Tuning a nanobody against a Peniophora BRCT domain-containing protein

The target, a BRCT domain-containing protein from an unclassified Peniophora: MGRGTISVRSQAGSMPKTYAATSKHGAKAEGKSKLRDQLEAAGGTVTRTIRDGFVVEMSRVQRSVFMRDHPDTHLADLAVEGV

The starting nanobody, numbered sequentially like the target: QVQLVESGGGLVQAGGSLRLSCAVSGRTSSISSMGWFRQAPGKEREFVATIFVSDGLKLYADSVKGRFTISRDTAKNMVFLQMNSLKIEDTALYYCAVAVGGADAGGVNPSGYDYWGQGTQVTVSS

Modelled complex:
Amino acid sequence: MGRGTISVRSQAGSMPKTYAATSKHGAKAEGKSKLRDQLEAAGGTVTRTIRDGFVVEMSRVQRSVFMRDHPDTHLADLAVEGV
Amino acid sequence: QVQLVESGGGLVQAGGSLRLSCAVSGRTSSISSMGWFRQAPGKEREFVATIFVSDGLKLYADSVKGRFTISRDTAKNMVFLQMNSLKIEDTALYYCAVAVGGADAGGVNPSGYDYWGQGTQVTVSS
Repeated sequence: MGRGTISVRSQAGSMPKTYAATSKHGAKAEGKSKLRDQLEAAGGTVTRTIRDGFVVEMSRVQRSVFMRDHPDTHLADLAVEGV
Repeated sequence: QVQLVESGGGLVQAGGSLRLSCAVSGRTSSISSMGWFRQAPGKEREFVATIFVSDGLKLYADSVKGRFTISRDTAKNMVFLQMNSLKIEDTALYYCAVAVGGADAGGVNPSGYDYWGQGTQVTVSS
């Protein structure tokens, strides 16, 4: 039951931002599938596949926690246009 | 066998504009994305912008958002980078790159790209 979850609006960094999530493991099909699962489990929304990872939406807090837990994954700030 | 030749670099004052061009030749039918990277002295090559051939989606580094625009001319196999509101920190050697293969080839890391140009120097002065 998710009733113990604090409102996202009360947390710093709750506004979603777009990142490129990449790692050397994400260039292979198995590593890419694992990375997608990790991003989604962390609350990220995957919006596009790229060669070594994904374009993902996360809050700044979600990004910080993800990078702490997954030090081999880089989350670079992105701007997206056209889709 | 894809060849890339960049042009349009030069010296420009801060706040100015430049337009870079990349002429792409050879086996161009398998190109999935085309992009721009830059490298300042003592730094790693960094992502600037990419455009995907299949749907025209454009990705930009956050640092160039709203100032740089990537575009392509499909009839001439050219890709462009319009650089406005240039800053001293934009000074770098700018490289054109292409990725071949699947629709999602390329991305934001140099390892995602298969062919590279020689680079064109952009120098922004105060």

All structures and binding changes here are computer predictions, not lab measurements.

1. Q: Binder CDR3 residues A99 and Y113 only graze target R51. Would swapping the starting sequence for A99L/Y113D improve predicted binding? A: No, it is a major setback. The model finds no reliable binding pose. Such faint contacts don't explain this, though the old residues may support the loop's shape.

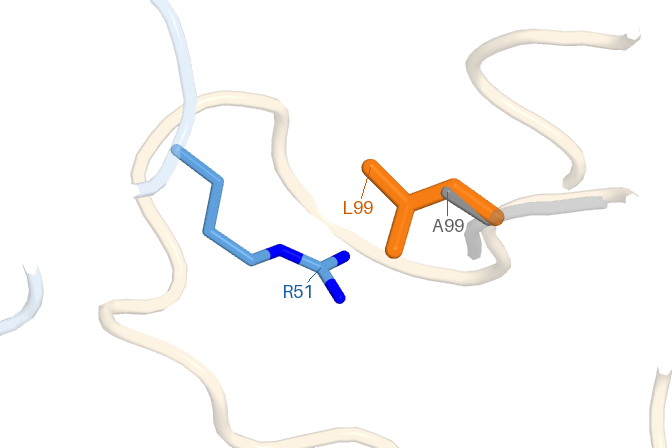
A99L overlaid on the earlier pose near target R51, with the old side chain gray, the new one orange and the target blue. Throughout, dashed lines are the polar contacts of just the one model drawn; the text counts only contacts that most of the models share.

2. Q: In CDR3, G106 hydrogen-bonds backbone to backbone with target R51, while S111 skims target R51 and D52. Is G106S/S111R predicted to be beneficial? A: No, it is detrimental. R111 forms a salt bridge with target D52 and bonds to target S23's backbone, but S106 loses the backbone link, which may matter more.

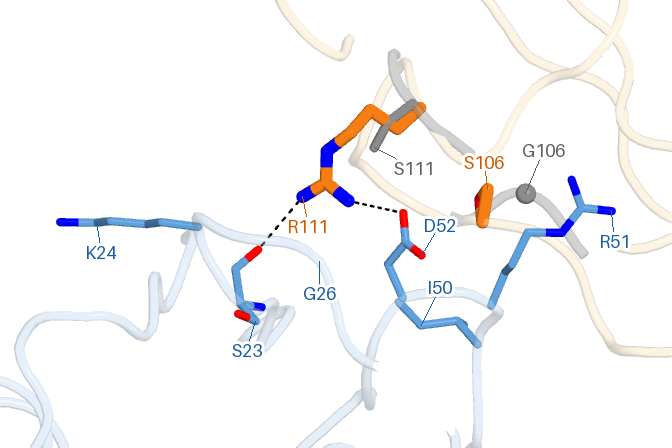
G106S/S111R with target S23, I50, R51 and D52.

3. Q: In CDR2, G56 brushes target E81, L57 rests on target R48 and V80, and L59 lies against target V55, L78 and V80. Would G56L/L57G/L59P be expected to raise or lower binding? A: Lower it, sharply. No dependable pose emerges. Removing both leucines probably strips away hydrophobic contact, and proline may distort the strand.

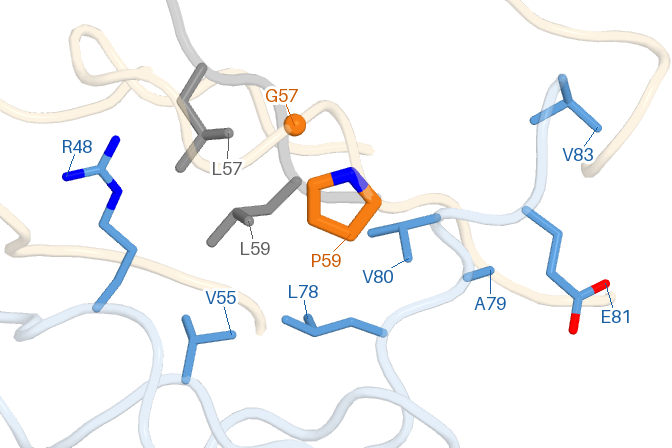
L57G and L59P with target R48, V55, L78 and V80.

4. Q: CDR3's N109 hydrogen-bonds to target T22 and D52. Where does N109L land in the predictions? A: Above the parent sequence, which it replaces. Leucine nestles against the same residues, and the backbones of binder L109 and V108 now bond to target D52. The loop probably sits more snugly this way.

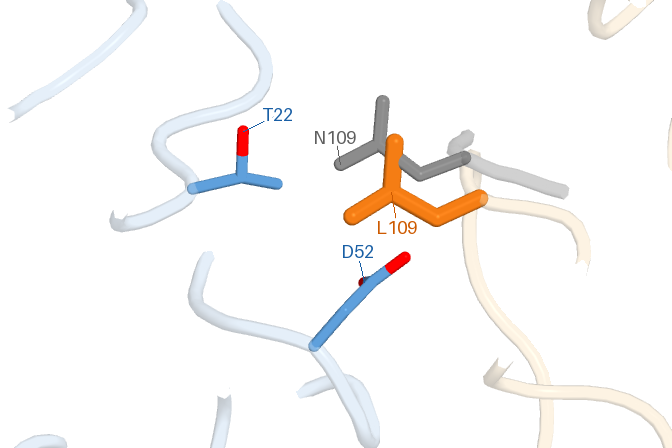
N109L with target T22 and D52.

5. Q: Binder L59 covers target V55, L78 and V80, and binder V100 bonds to target R51 through its backbone. Would switching to L59G/V100F improve modelled binding? A: No, it is a setback. F100 keeps the backbone bond, but G59 hardly reaches the hydrophobic patch, and the recently gained bonds to target D52 disappear. The uncovered patch is a plausible cause, though V100F may contribute.

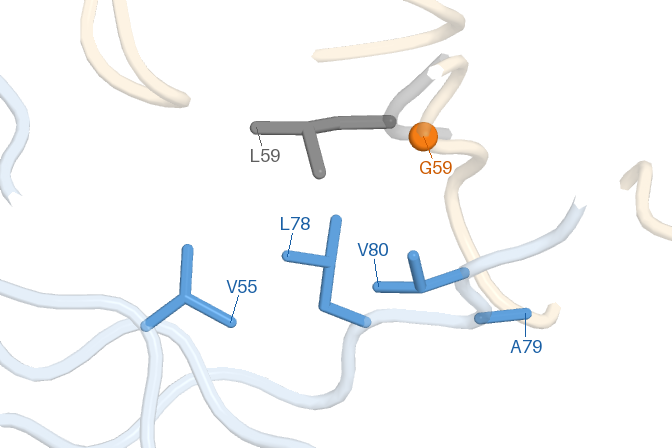
L59G with target V55, L78, A79 and V80.

6. Q: CDR3's A105 makes only glancing contact with target R51. Can A105Y be regarded as helpful for predicted binding? A: No, it is harmful. Tyrosine leans on R51, and binder S111 and G112 gain bonds to target D52, but binder V108 and L109 lose theirs. The bulky ring seems to shift the loop.

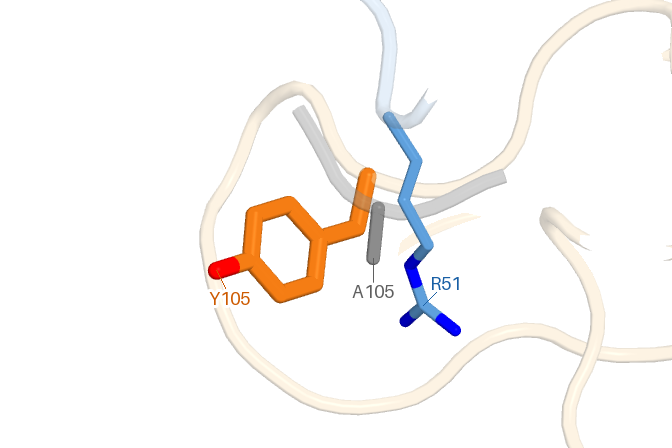
A105Y beside target R51.

7. Q: Binder D114 forms a salt bridge with target R51. Should we expect D114E to raise or lower binding? A: Neither, most likely, so the parent sequence stays. Glutamate keeps the bridge, while bonding to target D52 passes from binder V108 and L109 to S111. Either acid appears able to reach the arginine.

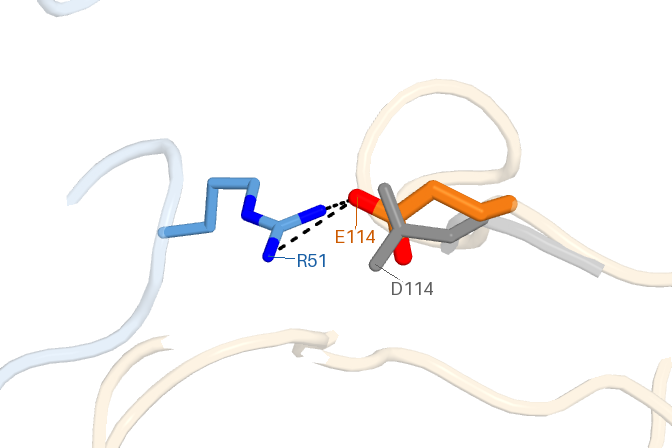
D114E beside target R51.

8. Q: Binder L109 sits against target T22 and D52, and G112's backbone bonds to target R51. Where do the predictions place L109N/G112S? A: On par with the parent sequence, which is kept. N109 recovers its original hydrogen bonds, while S112 adds contact with R51 and a bond to D52. Since asparagine fared worse than leucine in trial 4, the serine probably makes up the difference.

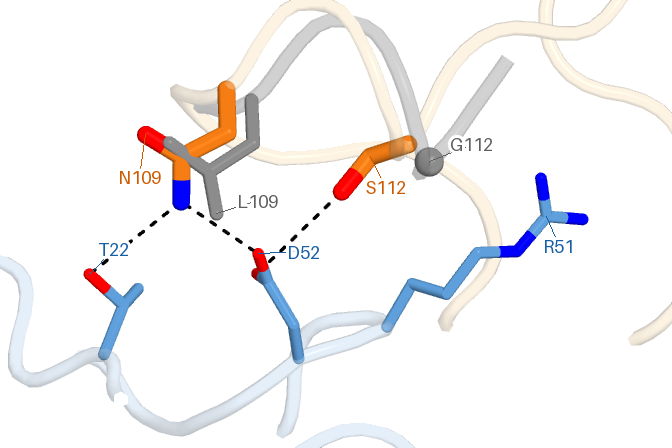
L109N/G112S with target T22, R51 and D52.

9. Q: Starting from those same contacts at binder L109 and G112, would L109E/G112S give us a better predicted binder? A: No, it's a lateral change and is not adopted. E109 keeps leucine's contacts and adds a hydrogen bond to target T22, while S112 again engages target R51 and D52. Placing an acid beside D52 may cancel those gains.

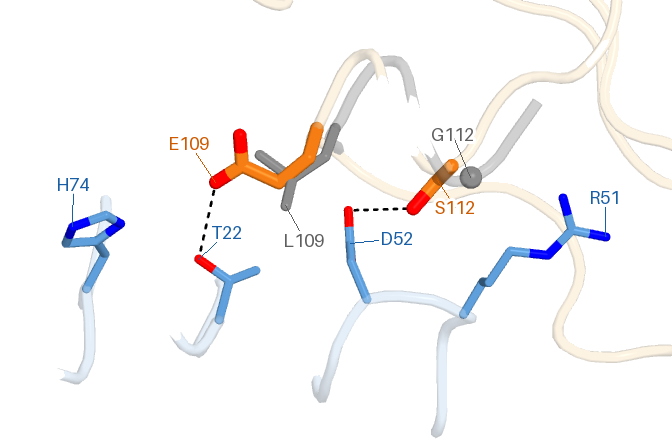
L109E/G112S with target T22, R51 and D52.

10. Q: CDR2's D55 makes a salt bridge with target R48, and binder G112 has its backbone bond to target R51. Is D55R/G112S computed to be beneficial? A: Yes, and it becomes the parent sequence. R55 gives up the bridge and bonds to target T49's backbone, binder G56 pairs with target V83's backbone, and S112 engages R51 and D52. These links apparently outweigh some lost CDR2 packing, though the credit can't be divided between the mutations.

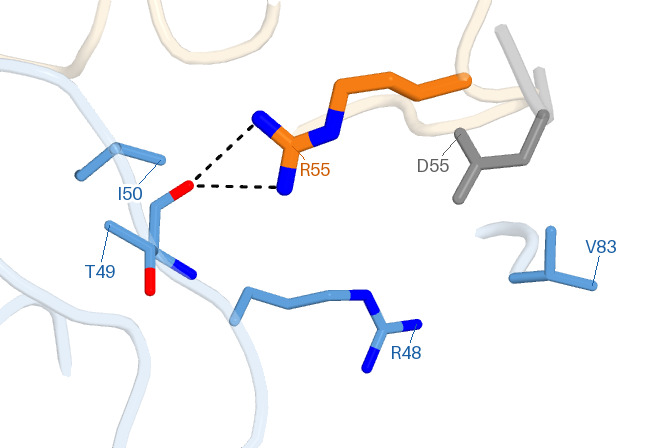
D55R with target R48, T49, I50 and V83.

11. Q: Binder L57 touches target R48, L59 covers target L78 and V80, and S112 bonds to target R51 and D52. Would L57F/L59F/S112D raise or lower predicted binding? A: Lower it, by a lot. The model cannot place the binder with confidence. The rings may crowd CDR2, and D112 may repel target D52.

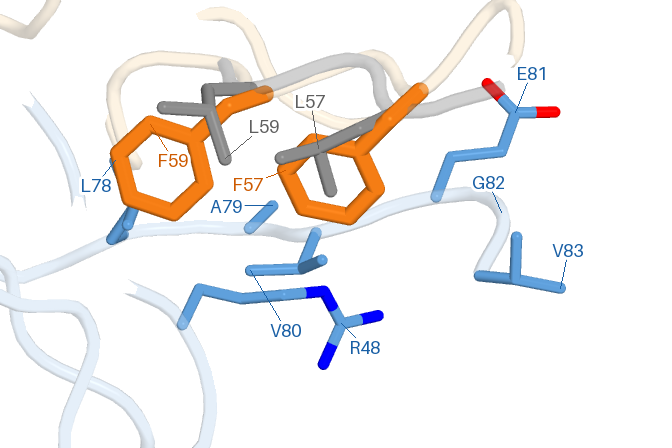
L57F and L59F laid over the earlier pose, with target R48, L78 and V80.

12. Q: Binder S33 and G101 have no consistent target contact, and A105 just brushes target R51. Where does S33A/G101Q/A105G land in the model? A: Above the parent sequence, and all three mutations carry forward. A33 stays off the target and Q101 only grazes R51, but G105's backbone and CDR1's S32 now bond to R51. Binder L59 also reaches target I50. Glycine may let the loop close around the arginine, though no mutation is tested alone.

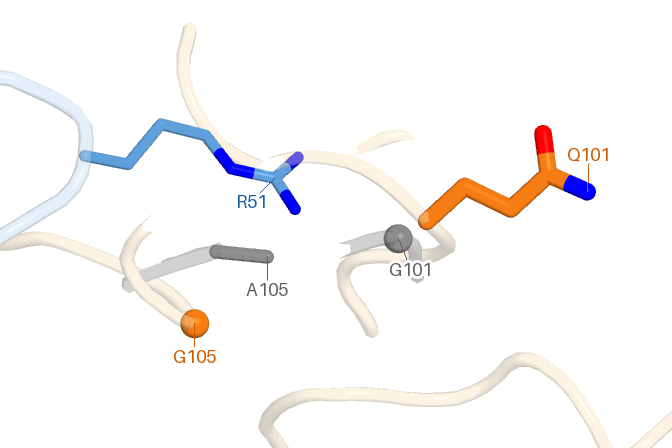
G101Q and A105G around target R51.

13. Q: Binder R55 bonds to target T49 near the like-charged R48, L59 covers target I50, L78 and V80, and S112 holds target R51 and D52. Would moving to R55N/L59I/S112F improve predicted binding? A: No, it is a severe setback, with no trustworthy pose. Phenylalanine lacks serine's hydroxyl and isoleucine branches closer to the backbone than leucine, but any of the mutations could be responsible.

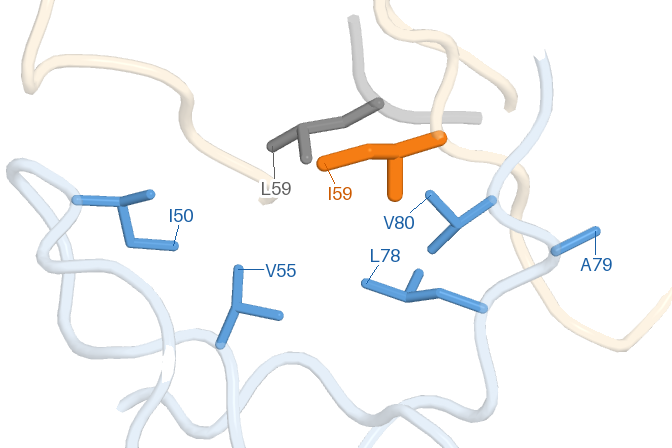
L59I with target I50, L78 and V80.

14. Q: Binder F52 rests on target I50, and G106 pairs with target R51's backbone. Can F52L/G106Y be considered beneficial for modelled binding? A: No, it is strongly detrimental. Y106 keeps the backbone bond and meets I50, but L52 loses contact, and CDR2's bonds to target T49 and V83 vanish. Moving the aromatic ring between loops seems to unseat CDR2, despite new contacts elsewhere.

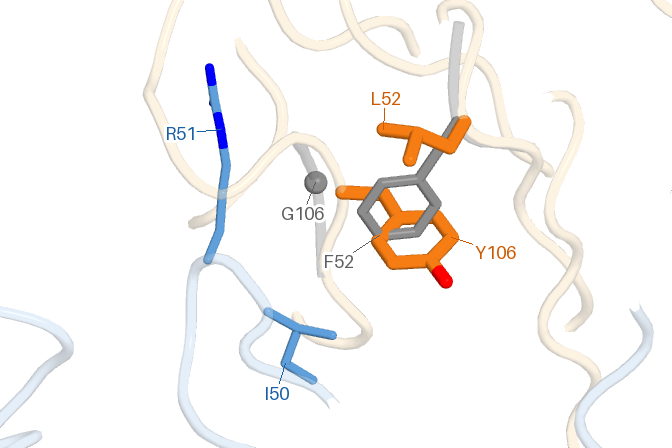
F52L/G106Y with target I50 and R51.

15. Q: Binder G105 bonds to target R51 through its backbone. Is G105D expected to raise or lower binding? A: Lower it, most likely. The backbone bond survives, but binder S32 lets go of R51, L59 leaves target I50, and D104 loses its packing against target T49. As with tyrosine in trial 6, a larger residue here seems to disturb its neighbors.

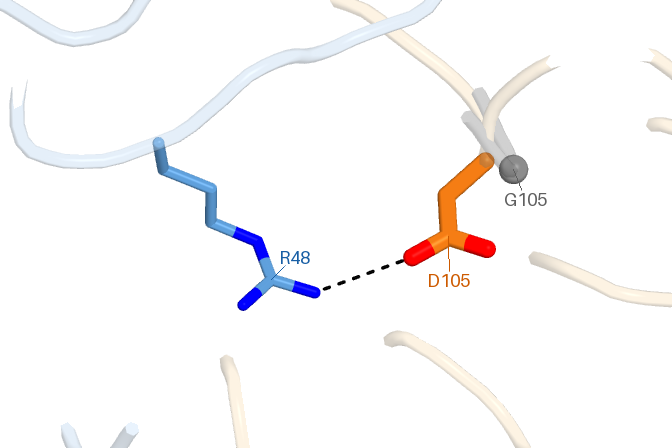
G105D with target R48.

16. Q: Binder L59 lies across target I50, L78 and V80. Where does L59F fall in the predictions? A: Far below the parent sequence. The ring extends to target R48 and V55 too, yet binder S32, F52 and R55 lose their holds on target R51, I50 and T49, respectively. It probably wedges the surfaces apart, which may also help explain trial 11.

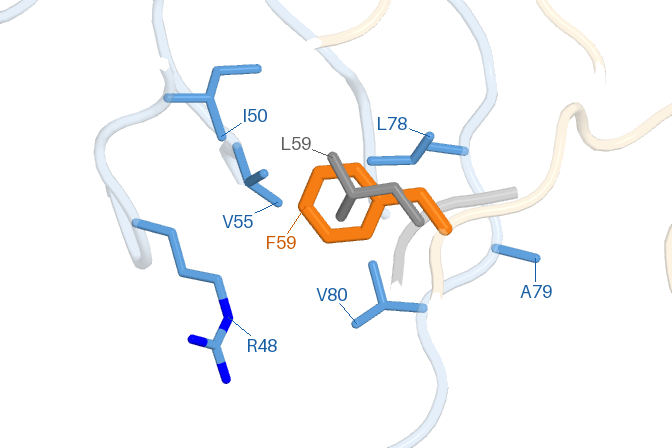
L59F with target R48, I50, V55, L78 and V80.

17. Q: Binder L57 contacts target R48 and V83, G107 skims target I50 through D52, and D114 bridges to target R51. Would trading the parent sequence for L57N/G107A/D114S improve computed binding? A: No, it is a large step back. No credible pose is found, perhaps because a hydrophobic contact and a salt bridge are removed together.

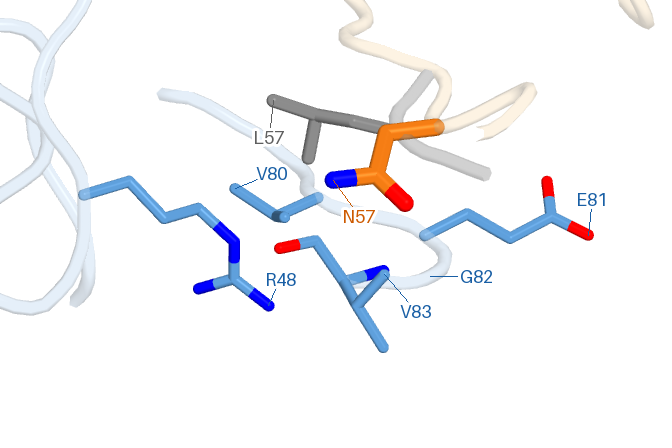
L57N overlaid on the earlier pose, with target R48 and V83.

18. Q: Binder L109 sits against target T22 and D52, and S112 bonds to target R51 and D52. Is L109R/S112T predicted to help? A: No, it hurts badly, leaving the pose uncertain. Arginine's length or threonine's extra methyl group may not fit around D52, but the trial cannot separate them.

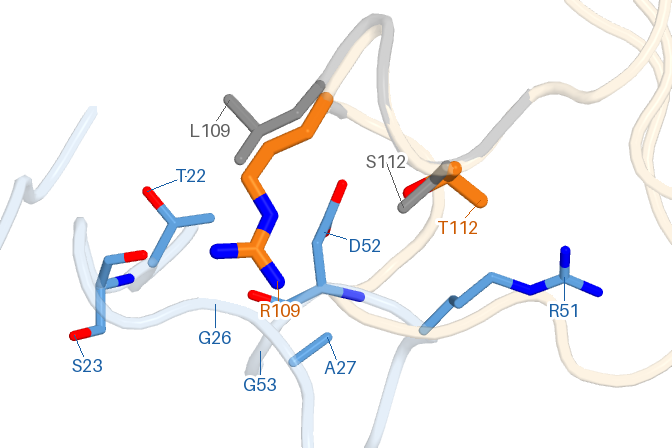
L109R/S112T overlaid on the earlier pose, with target T22, R51 and D52.

19. Q: Binder S32 bonds to target R51, F52 rests on target I50, and G107 lightly touches target I50 through D52. Would S32L/F52E/G107S be expected to raise or lower binding? A: Lower it, greatly. S107 gains contact with R51 and a bond to D52, but L32 loses its hydrogen bond and E52 leaves I50. Binder V100's bond to R51 and D104's salt bridge with target K32 also go. The losses around I50 and R51 probably dominate.

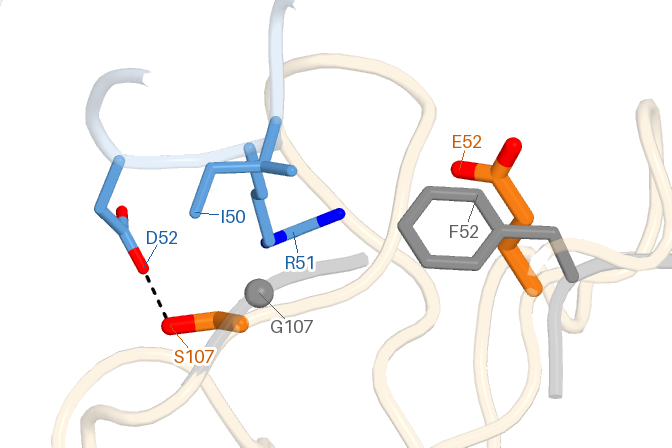
F52E and G107S with target I50, R51 and D52.

The best design comes from trial 12. It carries S33A/D55R/G101Q/A105G/N109L/G112S and is predicted to bind far better than the starting nanobody, with a confidently modelled interface.

Its sequence: QVQLVESGGGLVQAGGSLRLSCAVSGRTSSISAMGWFRQAPGKEREFVATIFVSRGLKLYADSVKGRFTISRDTAKNMVFLQMNSLKIEDTALYYCAVAVQGADGGGVLPSSYDYWGQGTQVTVSS

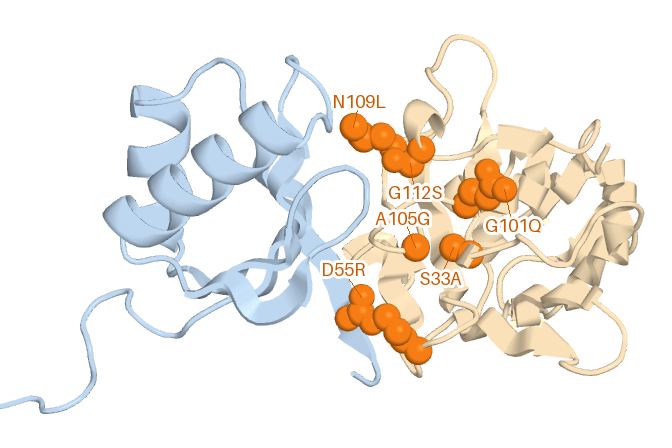
The final complex, with the target pale blue, the binder pale orange and the mutated side chains as orange spheres.

So what does this target want? The predictions favor a binder that wraps the target's R51 and D52 in hydrogen bonds, many from the CDR3 backbone. That goes with glycines at binder positions 105 and 106, serines at 32 and 112, and an acid at 114 to pair with R51. Leucine suits position 109, against target T22 and D52, though asparagine and glutamate are tolerated alongside S112. Binder D104 adds a salt bridge with target K32.

On the CDR2 side, the predictions favor backbone pairing of binder G56, K58 and Y60 with target V83, E81 and A79. The best design has leucine at 59 over target I50, L78 and V80, leucine at 57 against target R48 and V83, phenylalanine at 52 on target I50, and arginine at 55 reaching target T49's backbone.

The predictions argue most directly against phenylalanine at binder position 59 and larger side chains at 105. Every variant that replaces binder F52, L57, L59 or G106 also fares worse, although most carry other mutations too. An added contact tends not to pay when it displaces the ones around it.